# Redesigning a minibinder against nuclear transport factor 2

The target is nuclear transport factor 2 from Plagiorchiida, and the sequence used here may represent one domain of the protein. Its binding site takes in the amino-terminal tail, helical surfaces, and neighbouring strands and loops, mixing hydrophobic side chains with polar ones.

Target sequence: MQQPSLDEIGKQFAMQYYDKLKTARQTIGSFFHEQARMIYEGVEAVGRDAIAMKLMELKCNTLNVFLTSVDTLSVENSLVILVCGQLQCDEDRPLSFCETFTLSMVNGCFLVSNSIFRLNIHHF

Starting binder, a helical protein of 67 residues: QIFEEFYRMLERDLTPEERRELGRELAGMPDFDERMQYLQEALEKKGIEYSPVVLIAIAVYLAEEAQ

This is the structural model for those sequences.
Amino acid sequence: MQQPSLDEIGKQFAMQYYDKLKTARQTIGSFFHEQARMIYEGVEAVGRDAIAMKLMELKCNTLNVFLTSVDTLSVENSLVILVCGQLQCDEDRPLSFCETFTLSMVNGCFLVSNSIFRLNIHHF
Amino acid sequence: QIFEEFYRMLERDLTPEERRELGRELAGMPDFDERMQYLQEALEKKGIEYSPVVLIAIAVYLAEEAQ
């Protein structure tokens, strides 16, 4: 049985996720399992609703995301996706970031079970 | 391993002919957003609803199979 390309799935997931974050942020929770966990700049949000609220609280009228790399590995029944890129909030300078996602299949739903987001604010 | 349930869902919900037809249509669309919209509409007509990442995986898989 031929496996779908993990690389392509990871890239398309990342593109779809950040597009929704940009264009329809109020619905971003649809990517997350009900019990998902997110660590955003060191602060944890537990559950789909808390995660959606955390992301809605970003003070950003205009969000542009430029993906630099997307790496995907399968681990047991999960995909682990590492995204590196730049995000630009409004007219601010673009900031480098990285974000990991663990996608898992639960009761026929393949969704984000956890995510870790970090700004890469070092001078290199 | 990770795709065992994914394949089971596809075989449960779509015939080989339906999968092949969807794959041909998807492969002919260069824009992935267009592929997602097309696939979602086609599945809705059959009364099938998938989570976002399953839908992405189906779009990737079926288009690759057609090529």
């Amino acid at each position: 049985m031929q496996q779908p390309s993990l690389d392509e799935i990871g890239k398309q997931f990342a593109m779809q996720y950040y597009d929704k974050l940009k264009t329809a942020r109020q619905t971003i929770g649809s990517f997350f399992h009900e019990q998902a966990r997110m660590i955003y700049e060191g602060v944890e949000a537990v559950g789909r609703d808390a995660i959606a609220m955390k992301l809605m609280e970003l003070k950003c009228n205009t969000l542009n995301v430029f993906l630099t790399s997307v790496d995907t590995l399968s681990v047991e029944n999960s995909l682990v996706i590492l995204v590196c890129g730049q995000l630009q909030c409004d007219e601010d300078r673009p900031l480098s970031f990285c974000e990991t996602f663990t996608l898992s299949m639960v009761n026929g739903c393949f969704l984000v079970s956890n995510s870790i987001f970090r700004l890469n604010i070092h001078h290199f | 391993q990770i795709f065992e349930e994914f394949y089971r869902m596809l075989e449960r919900d779509l015939t080989p002919e339906e999968r092949r037809e969807l794959g041909r249509e998807l492969a002919g669309m260069p824009d992935f957003d267009e592929r997602m919209q097309y696939l979602q509409e086609a599945l809705e007509k059959k009364g099938i609803e998938y989570s976002p990442v399953v839908l992405i995986a189906i779009a990737v898989y079926l288009a690759e199979e057609a090529q």

The binder's first helix lies against the target's tail and reaches target M105 and G108. Its fourth helix runs along target I9, Q12, F13 and Q16 and also meets target F110, while its third helix touches target Q12 and Q16.

All structures here, and all judgements of whether binding rises, falls or holds, are computed rather than measured. Each mutant is made from the running best and compared with it, beginning with the starting binder.

## Mutant 1: F3V

What happens when a phenylalanine in the binder's first helix shrinks to valine?

Prediction: The rank is about the same, and the replacement is not kept. F3 rests against target P4, L6 and I9, whereas valine touches target M1 and L6. Binder E5 and Y7 lose hydrogen bonds to the target backbone, but binder I2 gains target M105 and binder F6 gains target F110. These shifts may offset one another.

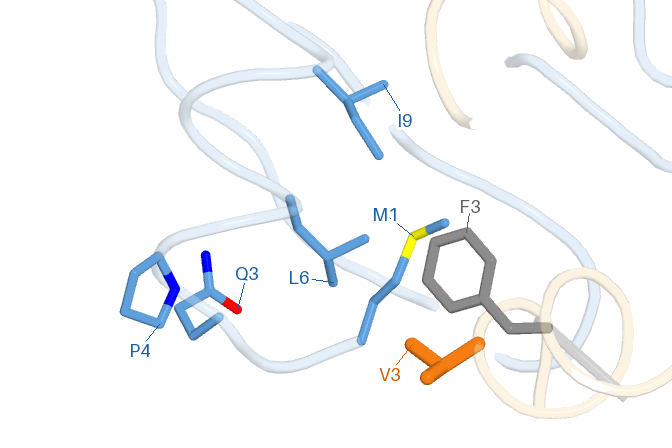
F3V beside target M1, P4, L6 and I9, with the old side chain in gray, the new one in orange and target residues in blue. Here and below, any dashes link polar atoms that lie close in one sampled model; the text goes by what most predictions agree on, which may be fewer bonds.

## Mutant 2: I56F

How does an aromatic ring fare in place of an isoleucine in the fourth helix?

Prediction: The mutant ranks lower, so isoleucine stays. I56 fits against target Q12, F13 and Q16, and with phenylalanine the binder cannot be placed reliably. Both side chains are hydrophobic, which suggests that the ring's size or shape is the difficulty.

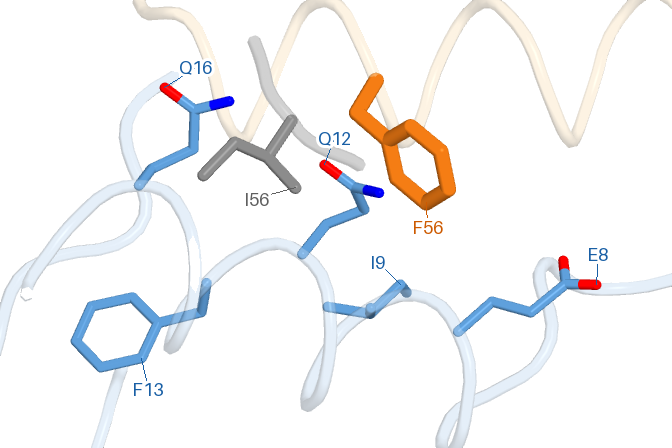
I56F with target I9, Q12, F13 and Q16.

## Mutant 3: F32L+V60L

What if leucine goes into both the third and fourth helices?

Prediction: The pair underperforms in silico and is dropped. In the running best, F32 touches target Q12, and V60 touches target E8 and I9. The mutant's placement is too uncertain to give new contacts, and this comparison alone cannot assign the loss to either replacement.

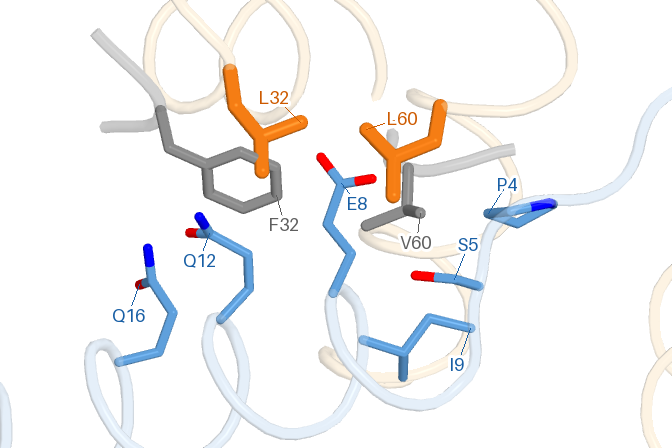
F32L+V60L with target E8, I9, Q12 and Q16.

## Mutant 4: F32S

Suppose F32 alone changes, this time to a small, polar serine?

Prediction: Modelled binding holds about level, and the running best stands. The ring's packing against target Q12 gives way to hydrogen bonds with target Q12 and Q16, whose amides are natural partners for a hydroxyl. Since the ring is dispensable, V60L becomes the likelier cause of the previous loss, though that replacement has not been isolated.

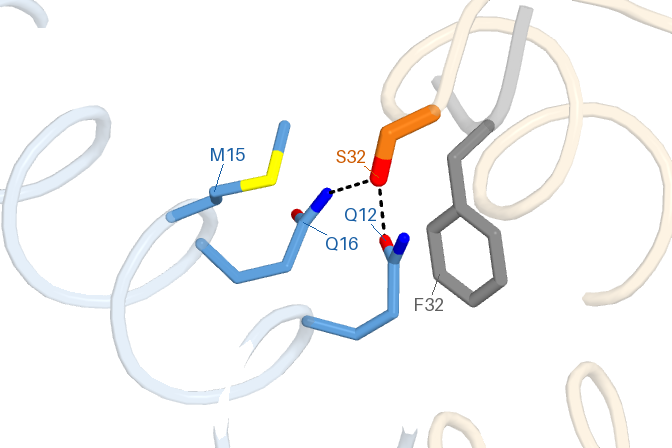
F32S near target Q12, M15 and Q16.

## Mutant 5: V53P

What does proline do near the start of the fourth helix?

Prediction: It makes little difference to the rank and is not carried forward. Valine contacts target F13, L103 and F110, and proline exchanges L103 for target F31 and L111. Binder E5 and M9 also lose hold of target G108. Proline is often tolerated in a helix's first turn, and its ring may supply comparable nonpolar surface.

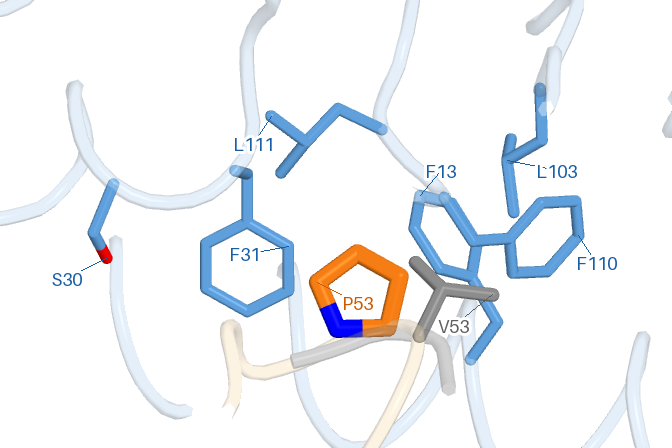
V53P among target F13, F31, L103, F110 and L111.

## Mutant 6: E5Y+E64L

What follows when glutamates in the first and fourth helices become tyrosine and leucine?

Prediction: Neither a gain nor a loss emerges, and both glutamates remain. Y5 preserves E5's contact with target M105 and its hydrogen bond to the backbone of target G108. L64 gives up E64's packing and hydrogen bond at target S5 and leans on target P4. Neither negative charge appears essential.

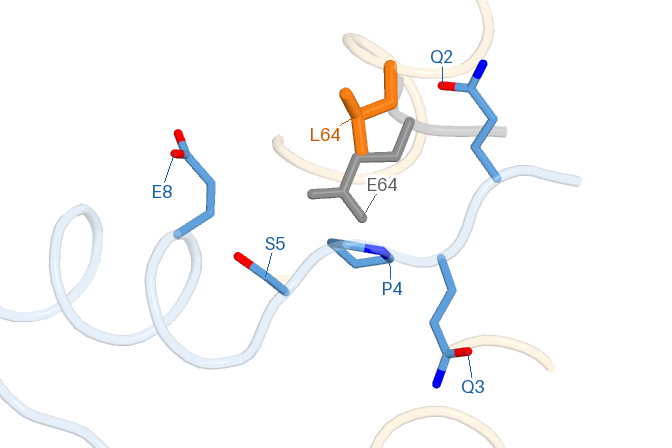
E64L beside target P4, S5 and E8.

## Mutant 7: V54M

How does the fourth helix respond when a short, branched valine becomes a long, flexible methionine?

Prediction: There is a large predicted gain, and this mutant becomes the running best. V54 touches target M105 and F110, while M54 touches only F110 in this model. Nearby, binder V53 picks up target L111 and binder A57 picks up target F110. Methionine may let the helix settle better on this hydrophobic patch, although its own contacts do not explain so large an effect.

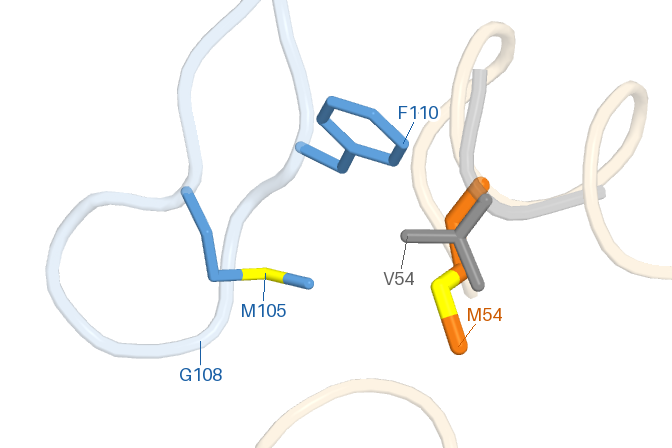
V54M with target M105, G108 and F110.

## Mutant 8: Y7G

What if a tyrosine in the first helix is cut back to glycine?

Prediction: The modelled interface deteriorates sharply, so Y7 is retained. Tyrosine lies against target M1 and P4 and hydrogen-bonds to the backbone of target Q2. Glycine merely grazes M1, and binder M9 loses target G108. The likely cost is a lost grip on the target's tail, perhaps compounded by glycine's tendency to destabilize helices.

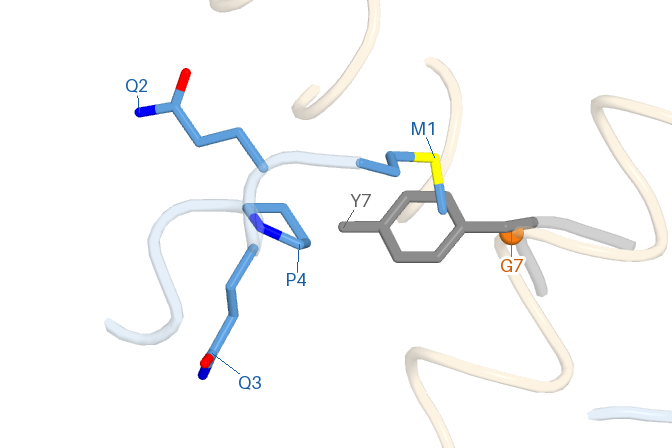
Y7G beside target M1, Q2, Q3 and P4.

## Mutant 9: V53P

How does proline at position 53 behave now that methionine sits next door?

Prediction: The mutant roughly ties with the running best, and valine stays. Proline keeps valine's contacts with target F13, F110 and L111 and adds target F31, while binder A57 loses target F110. With either neighbour, these compact nonpolar residues seem interchangeable.

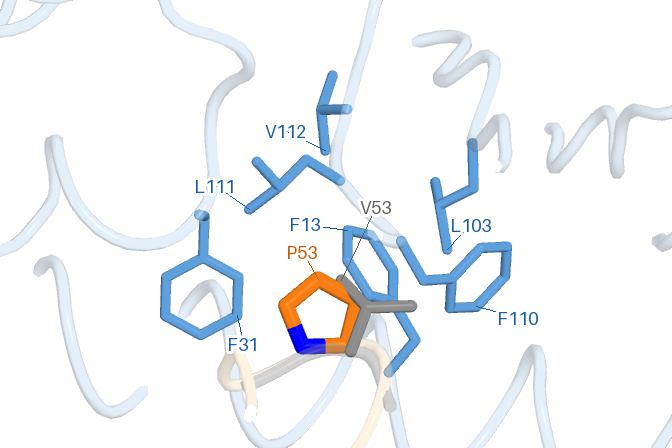
V53P among target F13, F31, F110 and L111.

## Mutant 10: I2H

What comes of putting histidine in the binder's opening loop?

Prediction: By the model, this mutant is far less likely to bind, and it is set aside. I2 nestles against target N77, S78, L79 and F110. Histidine instead touches target E76 and hydrogen-bonds to target S74. Binder F3 also trades target P4 for F110, and binder Y7 loses its bond to target Q2. The new polar contact apparently cannot repay the lost hydrophobic packing.

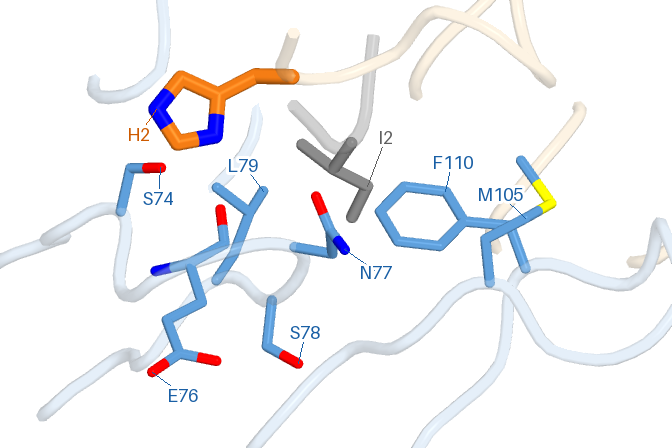
I2H with target S74, E76, N77, L79 and F110.

## Mutant 11: Q1S

Does it matter whether the binder begins with glutamine or serine?

Prediction: Serine ranks higher and joins V54M in the running best. Q1 only brushes target N77, whereas S1 hydrogen-bonds to it through the binder's backbone. Binder I2 also gains target M105. Because the bond comes from the backbone, the smaller side chain may help simply by letting the chain end approach more closely.

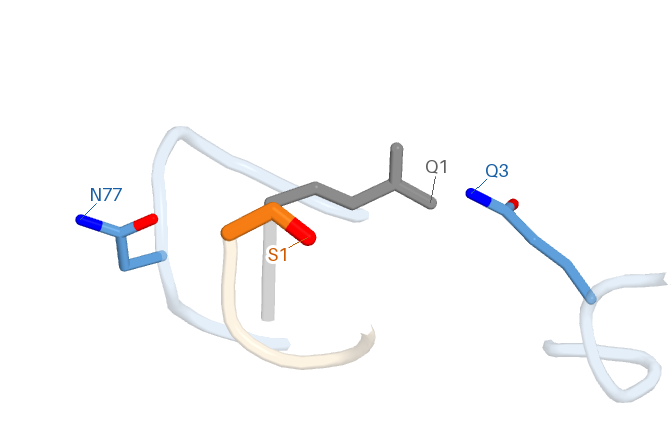
Q1S near target Q3 and N77.

## Mutant 12: I56Y+E64D

What happens when the fourth helix takes a tyrosine at 56 and a shorter acid at 64?

Prediction: A large predicted loss follows, and neither replacement is kept. I56 sits against target Q12, F13 and Q16, and E64 bonds to the backbone of target S5, but the mutant yields no dependable arrangement to compare. Crowding at 56 would agree with I56F, though aspartate's shorter reach could contribute.

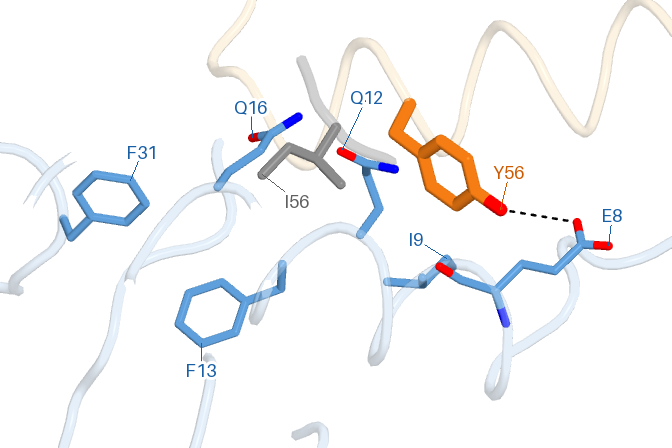
I56Y with target Q12, F13, Q16 and F31.

## Mutant 13: I2V+A57I

What if the opening loop loses a little hydrophobic bulk while the fourth helix gains some?

Prediction: The pair outperforms the running best in silico, and both replacements are carried forward. In the preceding model, I2 contacts target N77, S104, M105 and F110. Valine keeps N77 and F110 and exchanges the others for target S78 and L79. I57 retains alanine's contact with target F110 and also reaches target I9.

Elsewhere, binder F6 gains target F110 and binder V53 gains target F31 and L103, although binder Y7 loses a bond to the backbone of target Q3 and binder M9 leaves target M105. Fuller hydrophobic packing plausibly explains the gain, but neither replacement can take the credit alone.

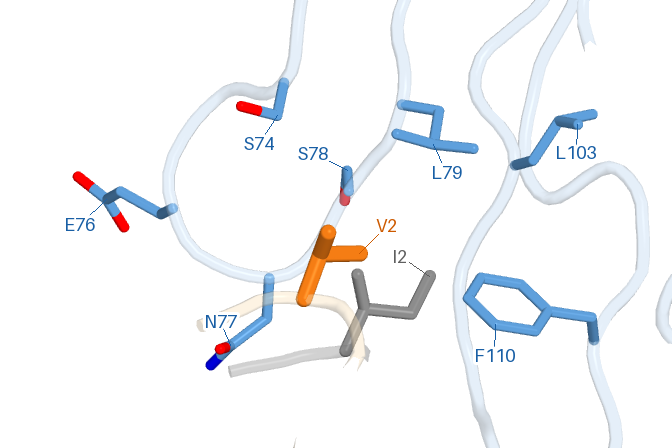
I2V with target N77, S78, L79 and F110.

## Mutant 14: Y61A

What is the effect of trimming a fourth-helix tyrosine to alanine?

Prediction: The rank is essentially unchanged, and tyrosine stays. Alanine still touches target P4, as the ring does, though binder E5 loses its bond to target G108 and binder M54 loses a contact with target M105. Unlike Y7, this tyrosine makes no hydrogen bond to the target, and its ring seems to add little.

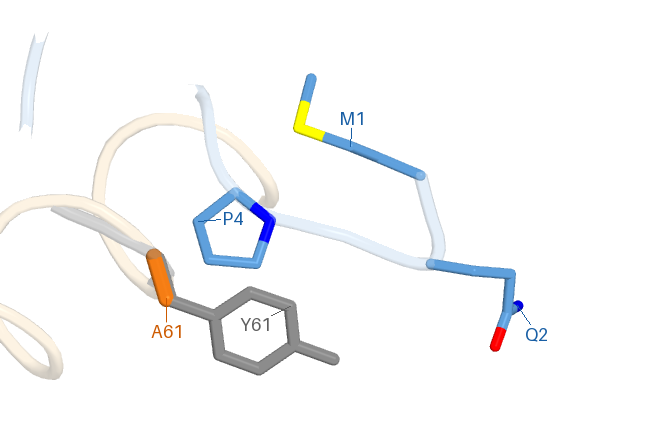
Y61A beside target M1, Q2 and P4.

## Mutant 15: I56R

How does a long, positively charged arginine fare at position 56?

Prediction: It ranks far lower and is discarded. The model finds no trustworthy complex, so it is unknown what replaces isoleucine's packing against target Q12, F13 and Q16. Arginine could in principle bond to the glutamines, but like the aromatic rings it is probably too large here, and burying its charge beside target F13 may add a penalty.

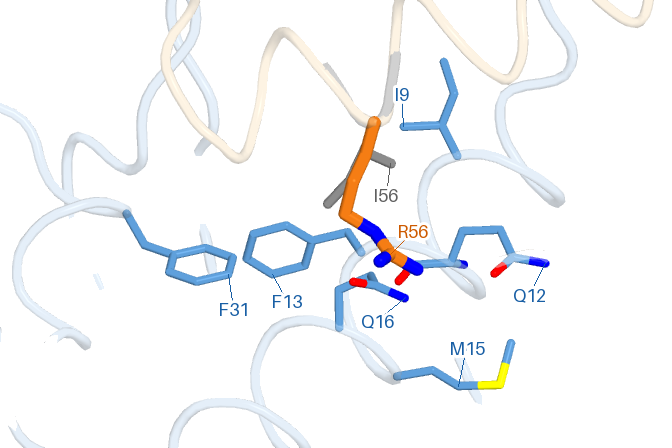
I56R laid onto the earlier design's pose, with target I9, Q12, F13 and Q16.

## Mutant 16: D33H

What if an aspartate in the third helix becomes histidine?

Prediction: The modelled interface is about as good as before, and the running best is unchanged. Both residues hydrogen-bond to target Q16, and histidine also touches target D19. Removing a negative charge near that acid might seem helpful, but no clear benefit appears, perhaps because water already screens the repulsion.

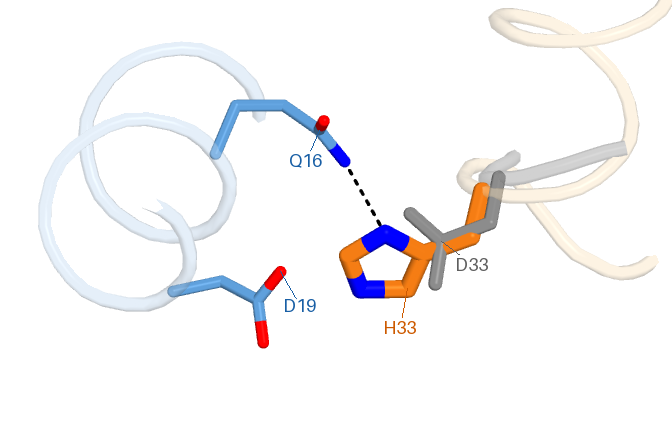
D33H with target Q16 and D19.

## The overall best: Q1S+I2V+V54M+A57I

Final sequence: SVFEEFYRMLERDLTPEERRELGRELAGMPDFDERMQYLQEALEKKGIEYSPVMLIIIAVYLAEEAQ

This design ranks far higher than the starting binder, and its interface is predicted with confidence.

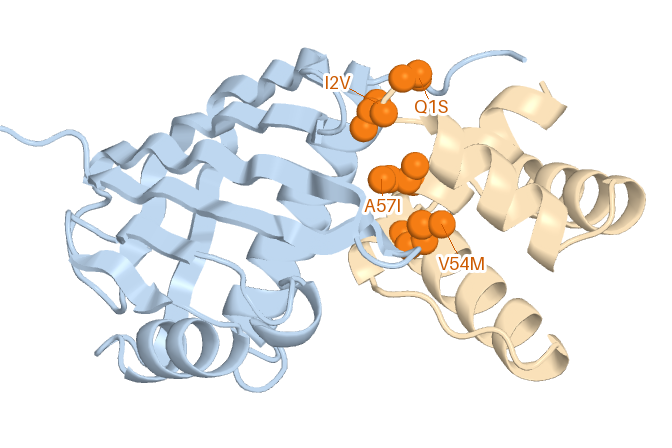
The whole final complex, with the target in pale blue, the binder in pale orange and the side chains of Q1S+I2V+V54M+A57I as orange spheres.

## What does this target want from a binder?

The predictions favor hydrophobic coverage of target F110 and the surrounding I9, F13, L79 and M105. On the binder, that means methionine at 54, a compact valine or proline at 53, and a branched aliphatic residue at 2, with valine there doing well together with isoleucine at 57. They also favor isoleucine at 56 against the target's helix, tyrosine at 7 against its tail, and serine at 1 beside target N77.

Binder positions 3, 5, 32, 33, 61 and 64 each accept at least one alternative without a clear predicted gain or loss. The changes to avoid, by the model, are bulky aromatics or arginine at 56, histidine at 2, glycine at 7, and the combination F32L+V60L.